# Side-chain replacements in a minibinder against a Paraburkholderia copper chaperone

The target was a copper chaperone from Paraburkholderia. Its site lay mainly along two helices, where aromatic side chains sat beside charged ones.

Target sequence: MKSRRKHSAKVRKVFNRYFDGRAKMKFSVKEAIHSDDISRIERAMKSVDGDAKVDVNVTTNTVSVDSWLMPEEFFVAFYDEDYNVGILEA

Starting binder sequence: MEELRKYSKEKLDELIEDAKKAKTLGEAMERISKVMQTKSEIFNILVAKLNADPSLTDQVVDIFKILRDARRQAAQIFEDFVFENILN

Predicted structure:
């Protein structure tokens, strides 16, 4: 179990690289983002992928996510936190 | 949208079951590629529909969850093959 869990993370990374590729995603947030939203959004995105690079831009009301996982994973995470988002780049 | 949801679920389930029946890693990867290609096609349709009509968000999320689950199942099939045939 413990050994399989460690190797599972490595195998999942191989799967990602072969089938998905690392992608940069950008989401527009319909609601106005304020400074106190930054940590909430970062936690939500990192709950999907702890290695994700997340940039919350309050000026443009957008969130950039750089991850091996697919944009639908992050879209659902936004939705679960009651953020209405559009997909600008995926 | 209900028609697209039913199609997405039925088609991806079919392709996932085909991938589970693979006998070799190469076979599994080919069949997993079909899952991922179908997922990508449905994703693109959903993005287009959402951009045209944002009121579809709840319905789009329902289908995004189907896509997410299909990817997770494909990844599990791949992992199982690797552990049974390469790492064990």
């Amino acid at each position: 179990m413990k050994s399989r869990r460690k190797h599972s993370a490595k195998v999942r990374k191989v799967f990602n690289r072969y089938f998905d590729g690392r992608a940069k995603m950008k989401f527009s947030v319909k609601e106005a983002i304020h400074s106190d939203d930054i940590s909430r959004i970062e936690r939500a995105m990192k709950s999907v992928d702890g290695d994700a690079k997340v940039d919350v831009n309050v000026t443009t009301n957008t969130v950039s996510v750089d991850s091996w996982l697919m944009p639908e994973e992050f879209f659902v995470a936004f939705y679960d936190e009651d953020y209405n988002v559009g997909i600008l780049e995926a | 949208m209900e028609e697209l949801r039913k199609y997405s679920k039925e088609k991806l389930d079919e392709l996932i079951e085909d991938a589970k029946k693979a006998k070799t890693l190469g076979e599994a990867m080919e069949r997993i590629s079909k899952v991922m290609q179908t997922k990508s096609e449905i994703f693109n349709i959903l993005v287009a529909k959402l951009n045209a009509d944002p009121s579809l968000t709840d319905q789009v999320v329902d289908i995004f969850k189907i896509l997410r689950d299909a990817r997770r199942q494909a990844a599990q099939i791949f992992e199982d093959f690797v552990f049974e045939n390469i790492l064990n």

The 88-residue binder used its second and third helices to cover target F15, Y18 and F19 on one side of the site and target E72, F75 and Y79 on the other. All structures were predicted, and the binding outcomes were computed from them rather than measured. Each step modified the best design so far, called the parent. Residues below belong to the binder unless assigned to the target.

## Step 1: M29->F/R72->Y

M29->F/R72->Y was neutral for predicted binding, and the parent was kept. F29 lay against target Y18 and F19 as methionine had. Y72 replaced a salt bridge to target E73 with a hydrogen bond, while R71 formed a new bridge to that glutamate, perhaps compensating.

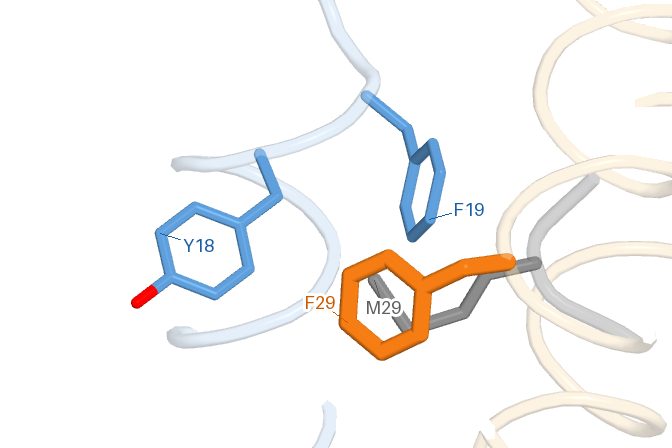
M29->F beside target Y18 and F19, with the old side chain gray, the new one orange and target residues blue. Only one of the repeated predictions is pictured each time, with dashes for its possible hydrogen bonds; the text counts only contacts that most of the models share.

## Step 2: K65->R/F83->L/E84->D/N85->K

The K65->R/F83->L/E84->D/N85->K mutant looked like an improvement in the predictions and became the parent. In the third helix, R65 kept the contact with target V76 and added a salt bridge to target D80. L83 stayed against target R4, H7 and V11 but left target S8, and L87 lost target H7. Positions 84 and 85 made no steady contact before or after. The new bridge plausibly helped, although no replacement was tested alone.

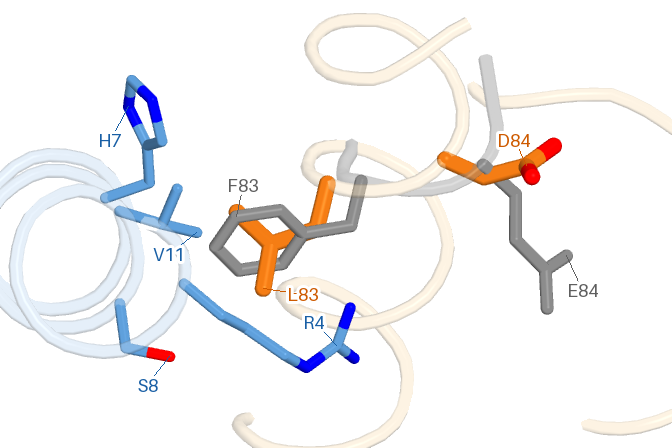
F83->L and E84->D with target R4, H7, S8 and V11.

## Step 3: L50->I/I86->L

For L50->I/I86->L, the result was a loss of predicted binding, so the parent stayed. L50 had rested on target F75 and I86 on target H7, and their replacements only grazed those rings. F43 also lost target E72. Since leucine and isoleucine are isomers, side-chain shape probably mattered here.

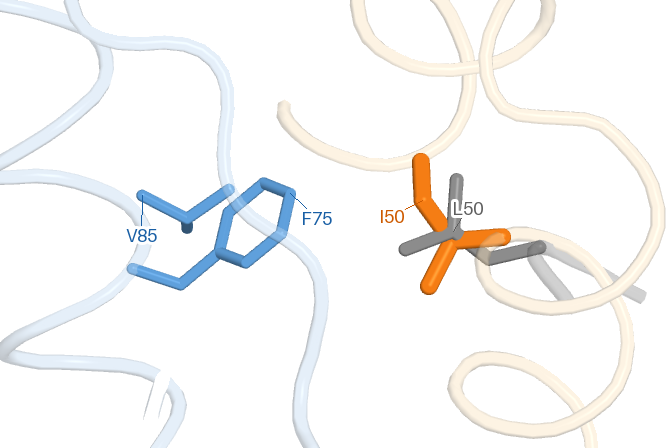
L50->I with target F75 and V85.

## Step 4: F43->I/D58->E/L67->R/R68->K

Swapping in F43->I/D58->E/L67->R/R68->K left a far weaker predicted binder, which was discarded. F43 had spanned target P71, E72 and I87, whereas isoleucine reached only the glutamate. E58 lost aspartate's hydrogen bond to target Y79. K68 still touched target E73, but R72 no longer bridged to it. A new salt bridge from R67 to target E72 apparently could not offset these losses.

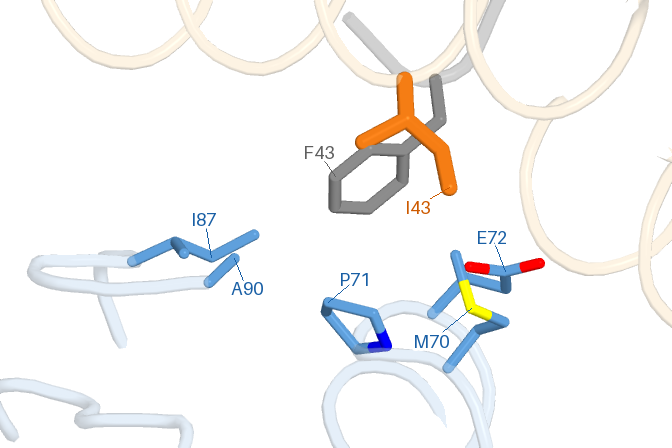
F43->I with target P71, E72 and I87.

## Step 5: T24->S/F43->N

T24->S/F43->N lost heavily in predicted binding and was dropped. Loop position 24 had no steady target contact in either form. The small, polar N43 gave up target P71 and I87 and scarcely reached target E72, making removal of the aromatic ring the likelier cause.

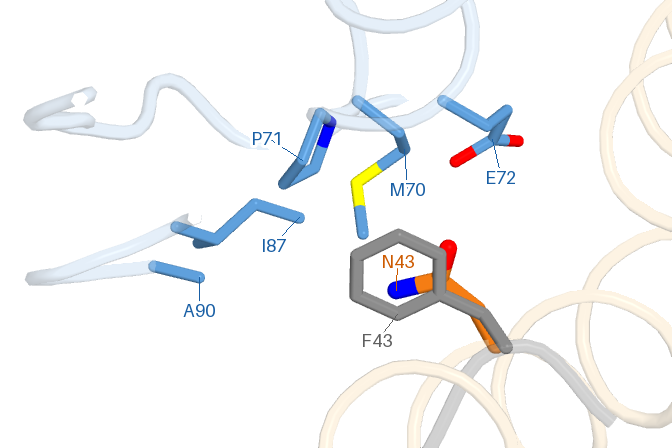
F43->N with target P71, E72 and I87.

## Step 6: M29->Y/T57->Y/F64->E/R65->Y

The M29->Y/T57->Y/F64->E/R65->Y mutant looked like a large setback in the predictions and was rejected. It could not be placed reliably on the target, so its contacts were unknown. In the parent, F64 lay against target E72, F75 and I87, a partly acidic, partly nonpolar surface likely to disfavor glutamate. Tyrosine at 65 also could not supply the salt bridge to target D80.

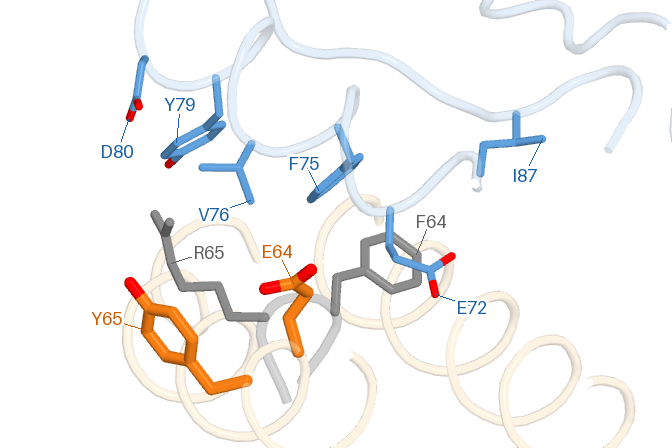
F64->E and R65->Y with target E72, F75, V76, D80 and I87.

## Step 7: L50->W/T57->F/A75->M/L83->E

Computed binding for L50->W/T57->F/A75->M/L83->E fell far below that of the parent, which was retained. No trustworthy arrangement of the complex emerged. L50 and T57 had both touched target F75, and A75 had touched target F15, so larger side chains may have crowded those rings. E83 also put a charge where leucine had covered target V11.

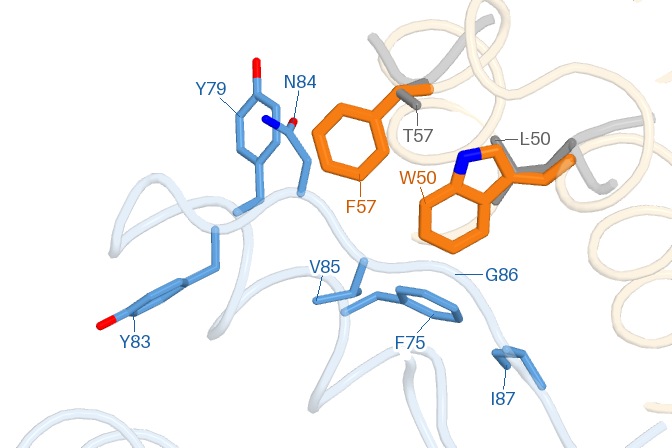
L50->W and T57->F with target F75, Y79 and I87.

## Step 8: I32->V/R65->N/R71->G/I86->E

Introducing I32->V/R65->N/R71->G/I86->E weakened predicted binding greatly, and the parent stood. Glycine erased R71's packing against target F15, its hydrogen bond to target N16 and its salt bridge to target D20. The shorter V32 also lost target F15, and N65 lost the bridge to target D80. Together these losses probably outweighed a new bridge from E86 to target K10.

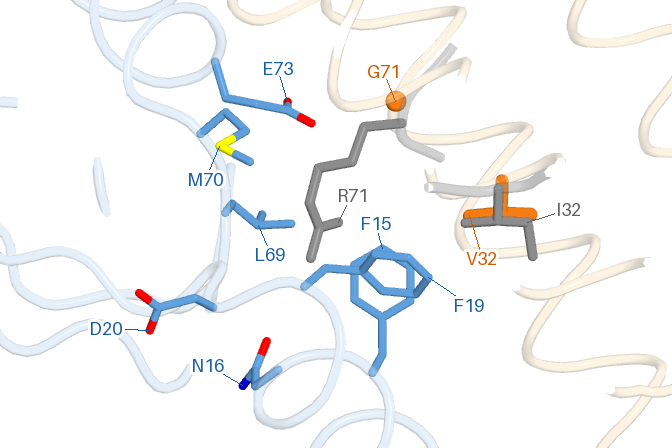
R71->G and I32->V with target F15, N16, F19 and D20.

## Step 9: K39->R/R72->K

K39->R/R72->K was unfavorable for predicted binding and was not kept. R39 preserved the salt bridge to target E72, but K72 lost hold of target E73, although R71 gained a bridge there. Tyrosine at 72 had kept a hydrogen bond in step 1, so losing the contact altogether may have been the cost.

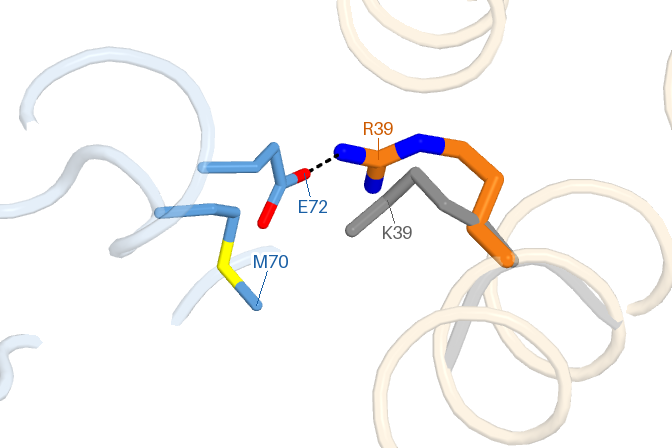
K39->R with target M70 and E72.

## Step 10: D18->N/A28->L

The D18->N/A28->L mutant showed improved predicted binding and became the parent. Neither position 18 in the first helix nor position 28 in the second contacted the target steadily, before or after. L83 gained a contact with target S8, but the contacts did not clearly explain the result. An effect on the binder's own fold was possible.

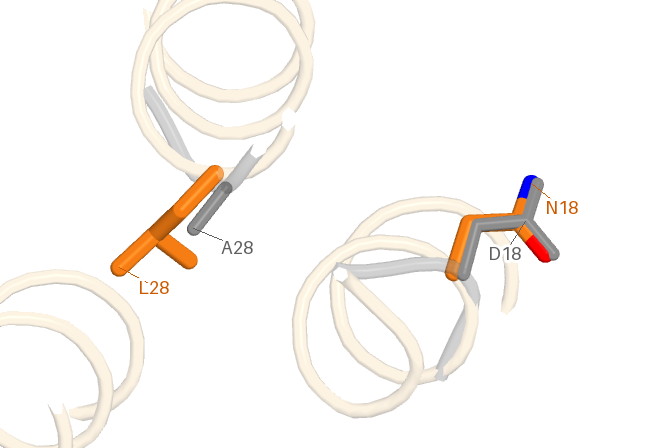
D18->N and A28->L, with no target residue near enough to be drawn.

## Step 11: M29->I/A74->R

For M29->I/A74->R, modelled binding declined, and the parent was kept. I29 held target F19 but lost target Y18. Where alanine had touched only target F15, R74 also bonded to target N16 and D20. However, R71 lost target F15 and N16, suggesting that the new arginine largely displaced an existing one.

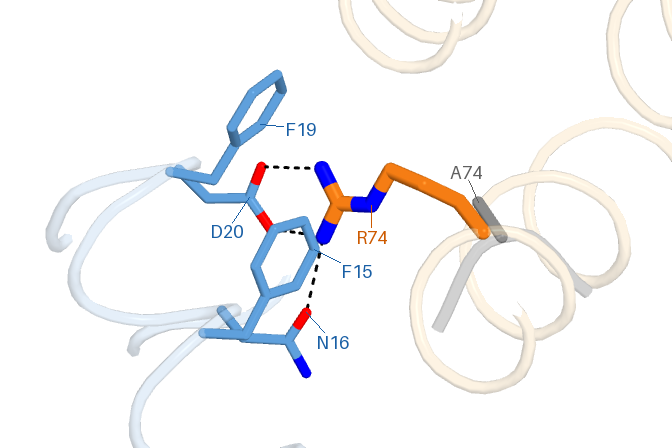
A74->R with target F15, N16, F19 and D20.

## Step 12: I16->V/S33->G

Swapping in I16->V/S33->G left an about equally good predicted binder, which was not carried forward. Position 16 made no steady target contact, and position 33 only brushed target F19 as either residue, so the interface apparently had little to lose.

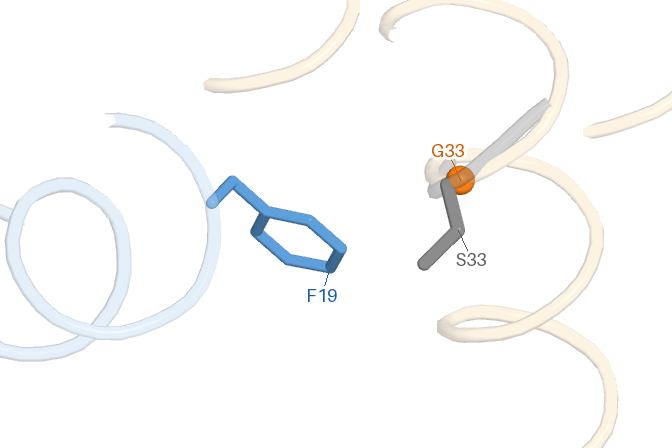
S33->G with target F19.

## Step 13: K23->E/S33->G/N51->T/D80->N

K23->E/S33->G/N51->T/D80->N was neutral for computed binding, leaving the parent unchanged. N80 gave up the salt bridge to target R4, and T51 lost a glancing contact with target I87. Position 23 remained off the interface and position 33 at its margin. The bridge to target R4 therefore seemed dispensable.

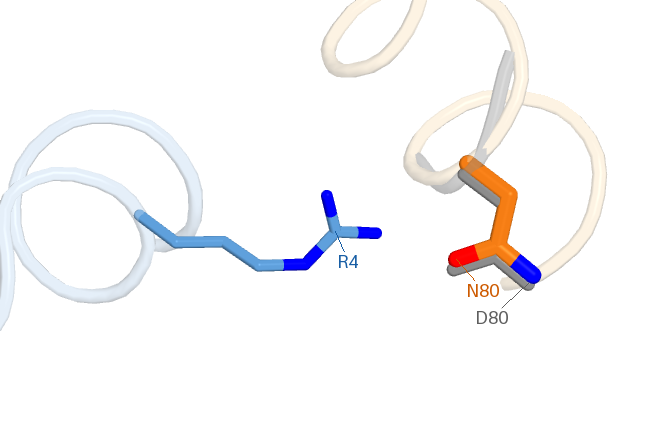
Binder D80->N with target R4.

## Step 14: N51->T/D62->A

The N51->T/D62->A mutant looked much like the parent in the predictions and was not adopted. T51 again lost the faint contact with target I87, and position 62 had no steady partner in either form, consistent with both being peripheral.

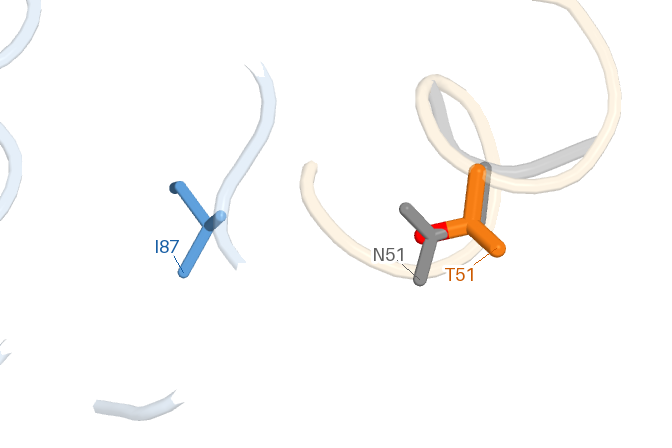
N51->T with target I87.

## Step 15: M29->P/M36->Q

For M29->P/M36->Q, the result was a predicted loss, so the parent stayed. P29 lost target Y18, as I29 had. Q36 traded methionine's packing against target F19 for a hydrogen bond to target D20, and binder D80 lost its bridge to target R4. Reduced coverage of the aromatic rings could have been responsible, as could proline's tendency to disturb helices.

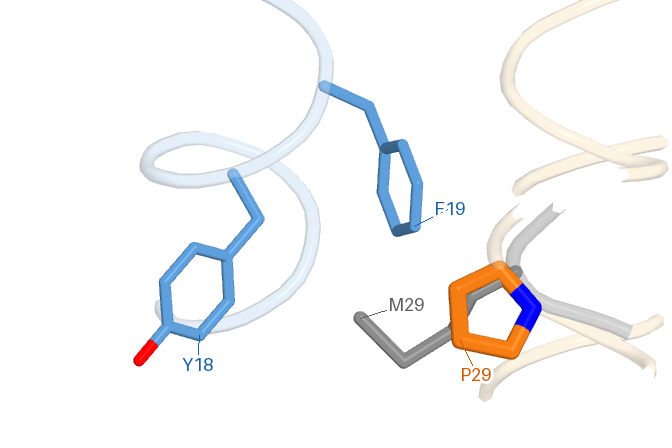
M29->P with target Y18 and F19.

## Step 16: F64->Y/L67->V/R71->E/L83->Q

Introducing F64->Y/L67->V/R71->E/L83->Q produced a far weaker predicted binder, which was set aside. Its placement was too uncertain to assign contacts. E71 reversed a charge that had paired with target D20, making repulsion plausible. The other replacements altered side chains that had covered target V11, E72 and F75, so no single cause could be identified.

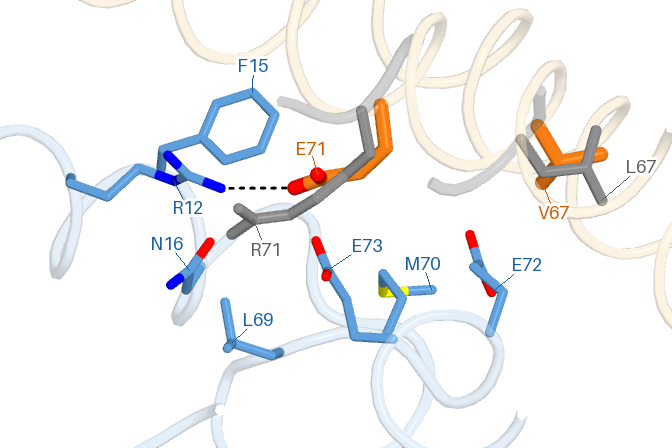
R71->E and L67->V with target F15, N16, E72 and E73.

## Step 17: I32->L/K39->R/F43->R/L67->E

I32->L/K39->R/F43->R/L67->E was strongly unfavorable for predicted binding and was rejected. R39 and R43 both formed salt bridges to target E72, but E67 brought a like charge close to it. R43 also lost phenylalanine's contacts with target P71 and I87, and L32 lost target F15. The extra charge pairing apparently did not make up for repulsion and lost packing.

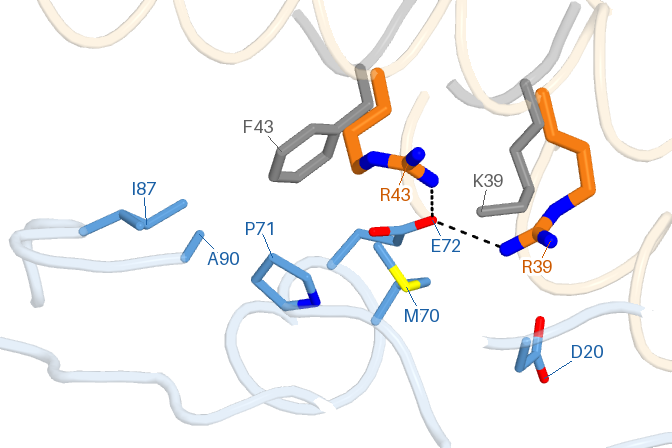
F43->R and K39->R with target M70, P71, E72 and I87.

## The design carrying D18->N/A28->L/K65->R/F83->L/E84->D/N85->K

The best design combined the replacements from steps 2 and 10. Its predicted binding was far better than that of the starting design, and its interface was modelled with confidence.

Final binder sequence: MEELRKYSKEKLDELIENAKKAKTLGELMERISKVMQTKSEIFNILVAKLNADPSLTDQVVDIFRILRDARRQAAQIFEDFVLDKILN

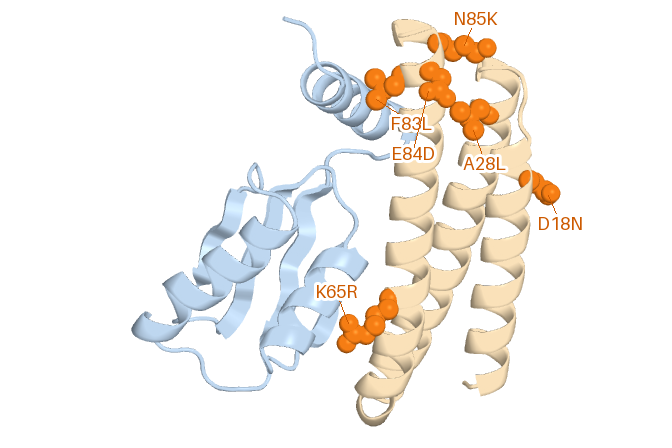
The final complex, with the target pale blue, the binder pale orange and side chains that differ from the start as orange spheres.

## What the predictions favored

The predictions favored close nonpolar coverage of both sides of the site, although roles were inferred from replacements made in groups. M29, I32, M36 and F78 covered the patch formed by target F15, Y18 and F19, with phenylalanine also tolerated at 29. F43, L50, T57, V61 and F64 covered the surface around target P71, F75, Y79 and I87. The case was clearest for phenylalanine at 43, since every variant lacking it fared far worse.

Around these patches, the favored designs placed positive side chains against the target's acids: K39 at target E72, R65 at target D80, R71 at target D20 and R72 at target E73. Leucine served at 83, against target V11, while positions 33, 51, 62 and 80 tolerated change.

The predictions argued against combinations that removed the ring at 43, placed glutamate at 64, 67 or 71, added bulk at 50, 57 and 75, or uncovered target F15 or Y18. New salt bridges and hydrogen bonds did not rescue designs that gave up this central packing.